Interviewer: The target is a bacterial HicB family antitoxin from a type II toxin-antitoxin system: MSSTTTNGIAQTHHKTSAKRKPEESLLVSNYNFTVVFTPAEEGGYTVTCPVLPGLVTEGDTLREAREMAREAITGYLEVLMKHGQPLPEKKSRVRTEQIEIKVMAAA

The starting design is a 63-residue minibinder: SKRELLRRISVLLKGGPDEMRRAVDDVIRADPSLRPFKEDMLRAARDGDAAAMARTQRILRKQ

Predicted starting complex, target first:
């Protein structure tokens, strides 16, 4: 909760009621994930998440793919918690950059 | 719902071949109409082929 890092690729951010102590049933952790949207050959986007191995979802538009990413990530975390498996770090260490390349075109 | 079932598959793919097969079987048990897609799901999961898995999910979502 104390630190927030946002990467440029669409991120899932869960915001809850501000800083309410102390209700266990409403304990919320704020996670920020780097999500990758890859255009699909058949249209739409394939969604993956680098720090969640095996997570795959999709959507017909970028907006739908974002919503599907939120649902898939939430479900992924819930199953990890249900099975007592380690959760990822709240702050993603994944970096993204855009690097411009100028390619010589044939004349 | 189909979305919830597909969410389950995405989680269990991290666990290895036996967990992947069990996850696919659980999805089909919850929704038997998905049985014709079992082998496609298993193949995509086995190969780590995100594009193939997403394509299968898209087909299922539109059915």
């Amino acid at each position: 909760m104390s630190s927030t890092t946002t990467n440029g690729i669409a991120q899932t951010h869960h915001k809850t009621s501000a800083k309410r102590k102390p209700e266990e049933s409403l304990l919320v952790s704020n996670y920020n994930f780097t999500v990758v949207f890859t255009p699909a050959e058949e249209g739409g986007y394939t969604v993956t998440c680098p720090v969640l191995p095996g997570l795959v979802t999709e959507g017909d538009t970028l907006r739908e793919a974002r919503e599907m990413a939120r649902e898939a990530i939430t479900g992924y975390l819930e199953v990890l918690m249900k099975h007592g498996q380690p959760l990822p770090e709240k702050k993603s260490r994944v970096r993204t950059e855009q690097i411009e390349i100028k390619v010589m075109a044939a004349a | 719902s189909k979305r919830e079932l597909l969410r389950r598959i995405s989680v269990l793919l991290k666990g290895g071949p036996d967990e992947m097969r069990r996850a696919v079987d659980d999805v089909i048990r919850a929704d038997p109409s998905l049985r014709p897609f079992k082998e496609d799901m298993l193949r995509a999961a086995r190969d780590g082929d995100a594009a193939a898995m997403a394509r299968t999910q898209r087909i299922l979502r539109k059915q």

Where do they meet?

Designer: Nothing here has been made or tested; all structures and binding effects are predictions. Binder helix 1 lies against target Gly54, Glu71, Tyr76 and Leu80. Binder helix 4 crosses the target's strands at Thr46 and Val56 and reaches an acidic patch formed by target Glu42, Glu58, Asp60 and Glu64. Each trial makes replacements in the parent sequence, meaning the best binder so far, and is judged against it.

Interviewer: Does Lys14Glu with Lys62Asn weaken or strengthen predicted binding?

Designer: It weakens it greatly in the prediction. Binder Lys14 rests against target Tyr76 and Leu80, and binder Lys62 forms a salt bridge with target Asp60. The variant has no reliable placement. Losing positive charge near an acidic site may hurt, but neither replacement can be singled out.

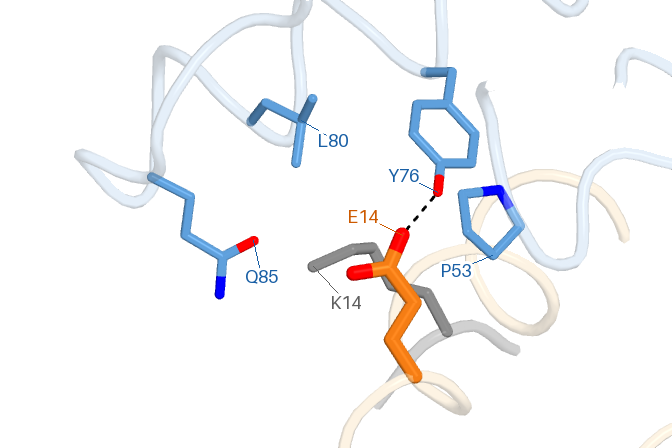
Lys14Glu near target Tyr76 and Leu80, with the old side chain gray, the new one orange and target residues blue. The close-ups each come from a single predicted structure, whose polar contacts are dashed; some don't hold up in repeat predictions, and the text doesn't count them.

Interviewer: Would Arg58Pro be worth keeping?

Designer: No, predicted binding declines sharply. Binder Arg58 pairs with target Glu42, Glu58 and Asp60 and hydrogen-bonds to the backbone of target Gly43 and Tyr45. No dependable complex emerges with proline, which lacks that chemistry and probably distorts helix 4 too.

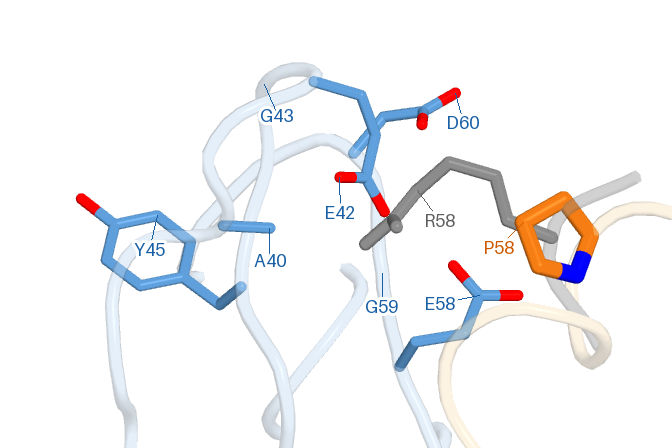
Arg58Pro laid onto the parent's pose, near target Glu42, Glu58 and Asp60.

Interviewer: Does Arg61Lys with Lys62Tyr raise, lower or preserve modelled binding?

Designer: It lowers modelled binding a great deal. In the parent sequence, Arg61 bridges to target Glu58, Asp60 and Glu64, and Lys62 to target Asp60. The new contacts are uncertain. Lysine keeps arginine's charge but lacks its broad hydrogen-bonding head, while tyrosine is neutral, so either could be responsible.

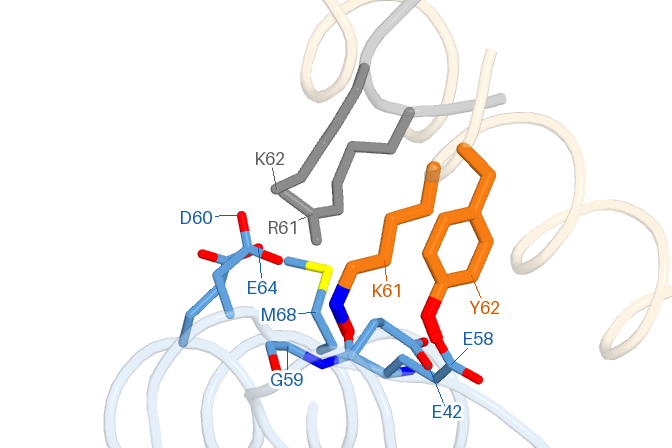
Arg61Lys and Lys62Tyr beside target Glu58, Asp60 and Glu64.

Interviewer: Is binding expected to be weaker or stronger with Ala50Pro and Gln57Ile?

Designer: Much weaker, by prediction. Binder Ala50 sits against target Val56, and binder Gln57 hydrogen-bonds to that residue's backbone. Isoleucine's side chain cannot make such a bond, but without a trustworthy pose for the variant, the cause stays open.

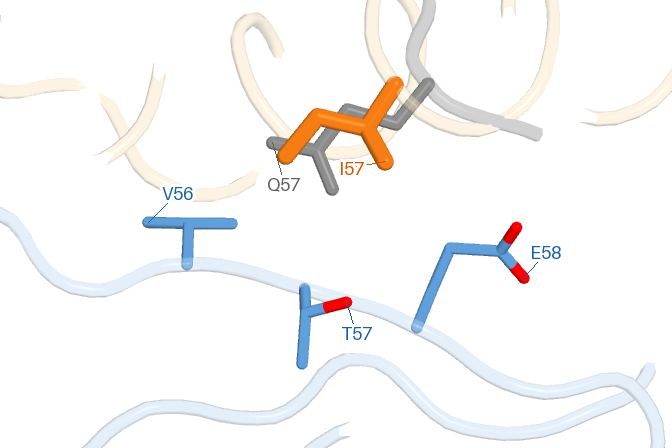
Gln57Ile beside target Val56, Thr57 and Glu58.

Interviewer: Would Ala50Phe with Arg58Lys be worth adopting?

Designer: No, computed binding falls steeply, and the binder's position becomes uncertain. Phenylalanine may crowd target Val56, where alanine fits. Lysine may be unable to reach both the target's acidic side chains and its backbone as arginine does. The trial does not separate these possibilities.

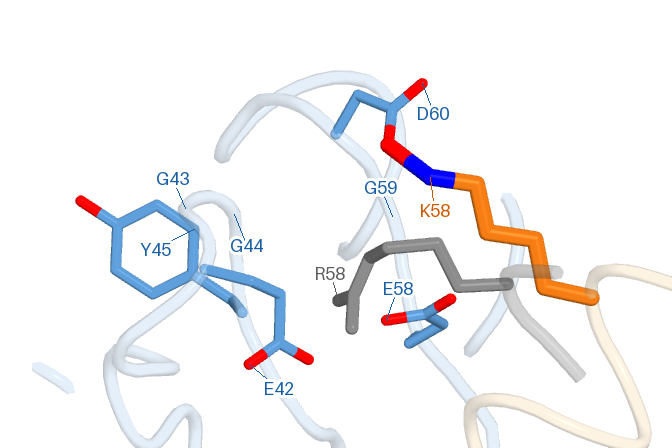
Arg58Lys among target Glu42, Gly43, Glu58 and Asp60.

Interviewer: Does Ala50Pro with Gln57Leu raise, lower or preserve binding?

Designer: It roughly preserves predicted binding, so the parent sequence stays. Binder position 50 shifts its contact from target Val56 to Thr48, and binder Leu57 leans on target Val56 in place of the hydrogen bond. This variant differs from the earlier Ala50Pro pair only in having leucine for isoleucine. Isoleucine branches close to the backbone, which plausibly suits this helical position less well.

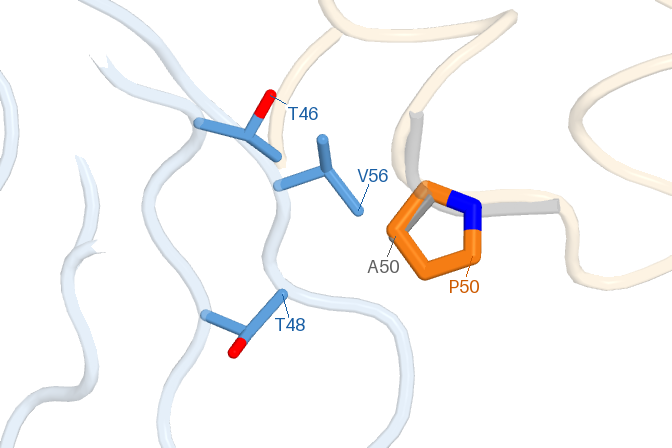
Ala50Pro near target Thr46, Thr48 and Val56.

Interviewer: Does Lys14Met weaken or strengthen binding?

Designer: It strengthens predicted binding greatly, and this becomes the parent sequence. Methionine keeps lysine's contacts with target Tyr76 and Leu80 and adds target Val79. A flexible, uncharged side chain probably suits this hydrophobic patch because it can be buried without stripping water from a charge. Elsewhere, binder Arg7 gains a salt bridge with target Glu78.

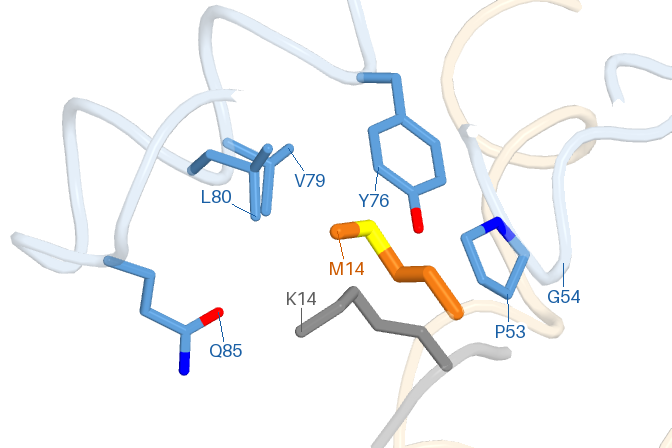
Lys14Met beside target Tyr76, Val79 and Leu80.

Interviewer: Would Arg7Asp be worth keeping?

Designer: No, modelled binding drops heavily. Binder Arg7 lies over target Gly75 and pairs with target Glu78, whereas the variant cannot be placed with confidence. Aspartate is short and negative, so it probably turns an attraction into a repulsion.

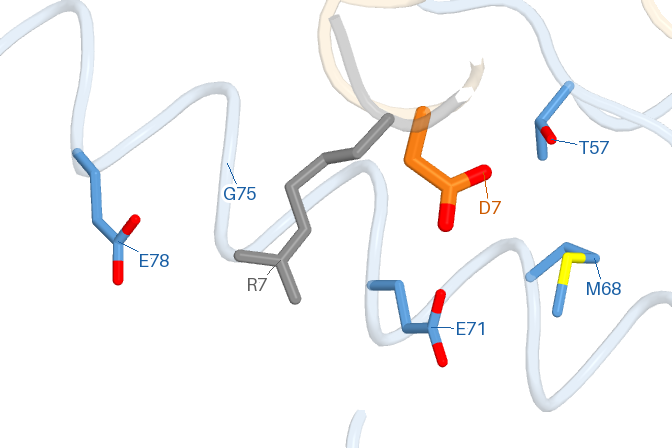
Arg7Asp near target Glu71, Gly75 and Glu78.

Interviewer: Does Leu13His with Arg61Met raise, lower or preserve binding?

Designer: It lowers predicted binding severely. Binder Leu13 touches target Gly54, and binder Arg61 engages the acidic patch. No convincing complex shows what replaces those contacts. Methionine cannot form salt bridges, which is a likely cost, though histidine may contribute.

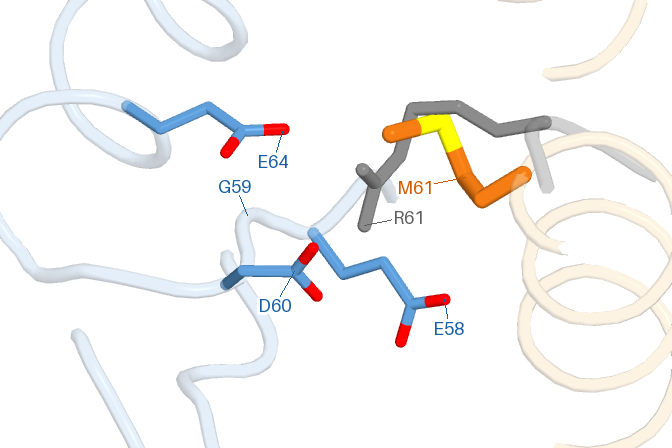
Arg61Met beside target Glu58, Asp60 and Glu64.

Interviewer: Do Ser1Arg and Ala50Arg together weaken or strengthen binding?

Designer: They weaken computed binding greatly. Binder position 1, in a loop, has no lasting target contact with either residue, and binder position 50 meets target Val56 before and after. The contacts do not explain the loss, but extra positive charge is evidently no guarantee of improvement.

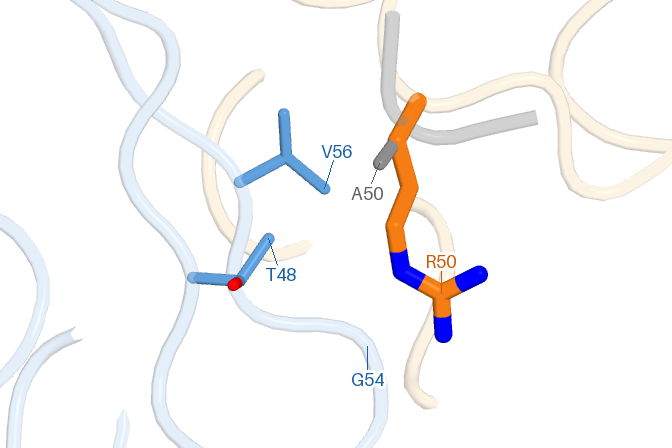
Ala50Arg near target Thr48, Gly54 and Val56.

Interviewer: Would Ser10Ala with Gln57Ser be worth adopting?

Designer: No, predicted binding is far poorer. Binder Ser10 shares a backbone-to-backbone hydrogen bond with target Val56, while Ala10 only grazes that area. Binder position 57 gives up its own bond to the Val56 backbone and instead touches and hydrogen-bonds to target Glu58. The bridge from binder Arg7 to target Glu78 also disappears. The pair may loosen the binder's alignment along the target strand.

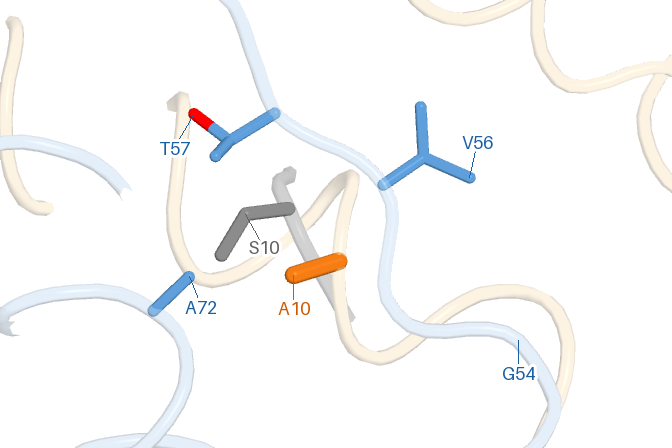
Ser10Ala near target Gly54, Val56 and Thr57.

Interviewer: Does Met14His raise, lower or preserve binding?

Designer: It lowers expected binding sharply. Methionine nestles against target Tyr76, Val79 and Leu80, and with histidine there is no reliable bound arrangement. A rigid, polar ring is probably a poor match for that hydrophobic surface.

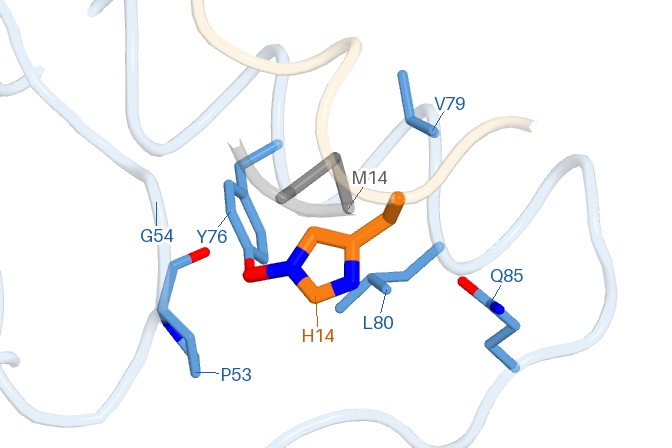
Met14His beside target Tyr76, Val79 and Leu80.

Interviewer: Is binding weaker or stronger with Met14Tyr?

Designer: Far weaker, as modelled. Of methionine's partners, tyrosine retains only target Val79. Binder Arg3 and Arg7 also lose their salt bridges to target Glu71 and Glu78, respectively. That suggests the bulky ring displaces helix 1, with effects well beyond its own position.

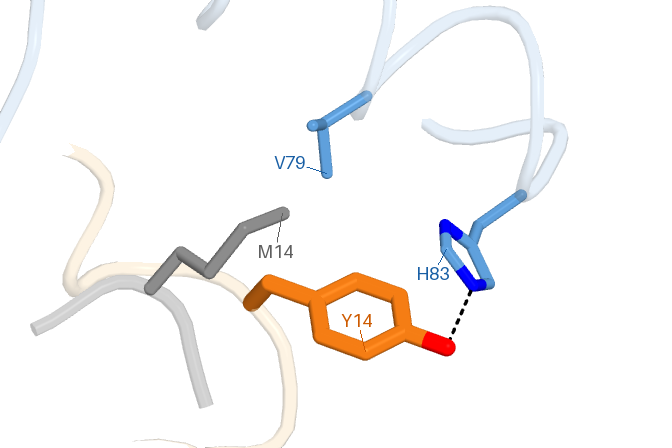
Met14Tyr near target Val79 and His83, with the old binder laid onto the new pose.

Interviewer: Would Leu13Gly be worth keeping?

Designer: Yes, predicted binding improves, and the replacement joins the parent sequence. Leucine presses on target Gly54, whereas glycine only brushes target Pro53 and Gly54. Removing the side chain may let helix 1 settle closer to this target loop, although the contacts alone do not account for the gain.

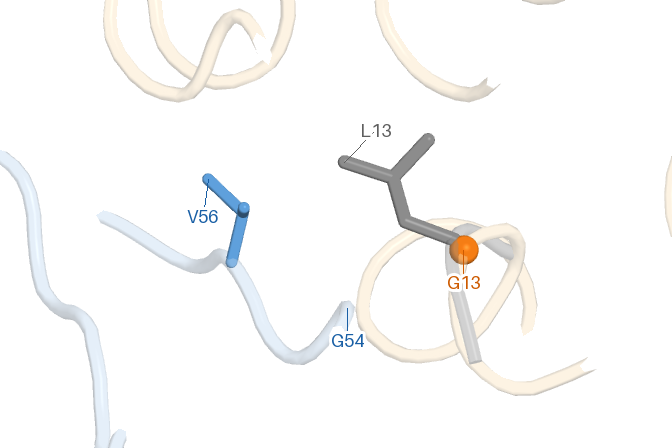
Leu13Gly near target Gly54 and Val56.

Interviewer: Does Arg61Gly raise, lower or preserve binding?

Designer: It lowers computed binding greatly and leaves the pose in doubt. Glycine has no side chain to replace arginine's salt bridges with target Glu58, Asp60 and Glu64, and it may also loosen helix 4. This time the replacement comes alone, so the loss belongs to binder position 61.

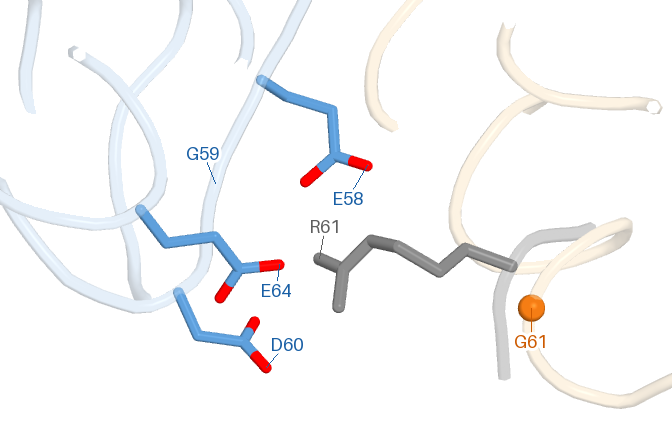
Arg61Gly laid onto the parent's pose, near target Glu58, Asp60 and Glu64.

Interviewer: Does Met14Ala weaken or strengthen binding?

Designer: Neither; predicted binding is about steady, and the parent sequence keeps methionine. Alanine still meets target Tyr76 and Val79 but no longer reaches Leu80, while binder Arg7 gains a bridge to target Glu71. At least alongside binder Gly13, being nonpolar and free of a bulky ring seems to matter more here than length.

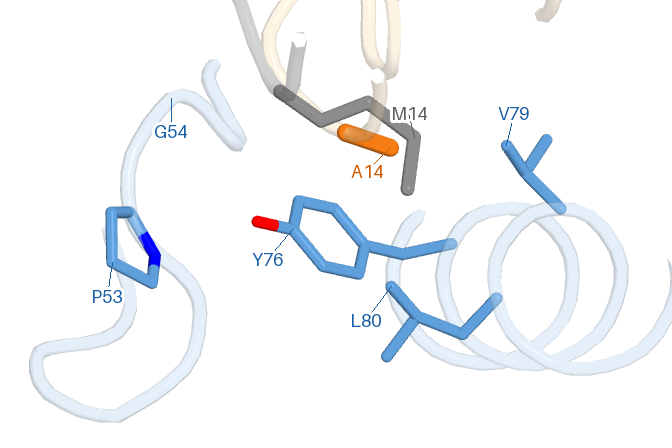
Met14Ala beside target Tyr76, Val79 and Leu80.

Interviewer: Would Gly13Asp with Arg61His be worth adopting?

Designer: No, modelled binding declines steeply, with no credible placement on the target. Aspartate adds bulk and charge where glycine skims target Pro53 and Gly54. Histidine is shorter than arginine and mostly neutral, so it is unlikely to sustain the bridges to the acidic patch. Either or both could matter.

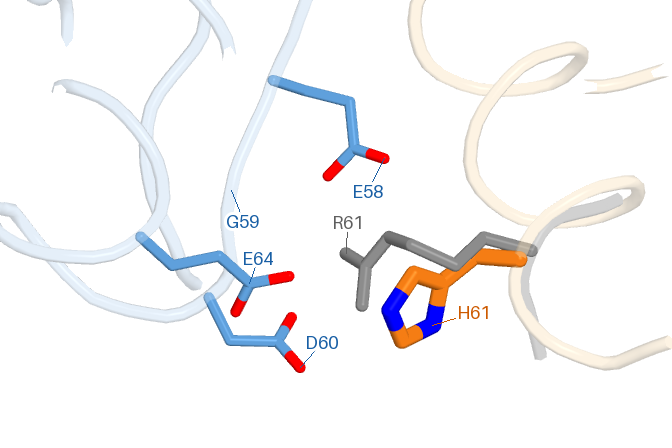
Arg61His laid onto the parent's pose, beside target Glu58, Asp60 and Glu64.

Interviewer: Does Gly15Leu with Leu60Ile raise, lower or preserve binding?

Designer: It raises predicted binding, and both replacements are carried forward. Binder Gly15, in a loop, has no persistent target contact, while leucine there lightly touches target Val79 and His83. Binder position 60, in helix 4, makes no consistent contact either way. Binder Glu19, in helix 2, gains a hydrogen bond to target His83. The pair may extend the edge of the interface, but neither can take the credit alone.

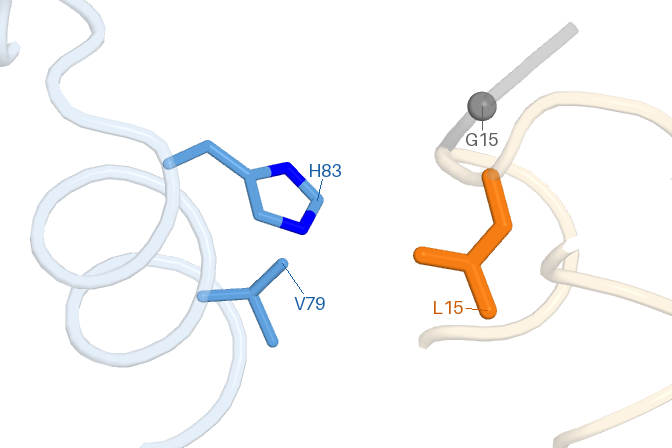
Gly15Leu near target Val79 and His83.

Interviewer: Which design ranks best overall?

Designer: The one carrying Leu13Gly, Lys14Met, Gly15Leu and Leu60Ile. It is predicted to bind far better than the starting design, and its interface is modelled with confidence. Its sequence is: SKRELLRRISVLGMLGPDEMRRAVDDVIRADPSLRPFKEDMLRAARDGDAAAMARTQRIIRKQ

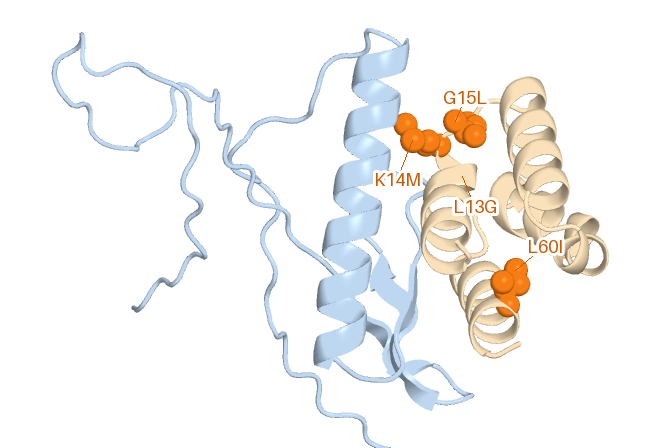
The whole final complex, with the target pale blue, the binder pale orange and the side chains that differ from the start as orange spheres.

Interviewer: What does this target want from a binder?

Designer: The predictions favor well-placed positive charges on both contacting helices. On binder helix 4, Arg58, Arg61 and Lys62 meet the patch of target Glu42, Glu58, Asp60 and Glu64. Every variant that replaces either arginine fares much worse, while the evidence for Lys62 comes only from paired replacements. On binder helix 1, Arg3 and Arg7 pair with target Glu71 and Glu78, and reversing the charge of Arg7 is costly.

Between those charged regions, they favor a close fit to the target's backbone. In the best design, the backbones of binder Ser10 and Gly13 hydrogen-bond to those of target Val56 and Gly54, and glycine does better than leucine at binder position 13. Binder Ala50, Met53 and Gln57 gather around target Val56, with proline at 50 and leucine at 57 tolerated together.

Against target Tyr76, Val79 and Leu80, they favor a nonpolar residue such as methionine or alanine at binder position 14, next to binder Val11, which also rests on target Tyr76. They argue against charges or rings at position 14 and against giving up the interface arginines. More tentatively, since those replacements come in pairs, they also disfavor large side chains at binder position 50.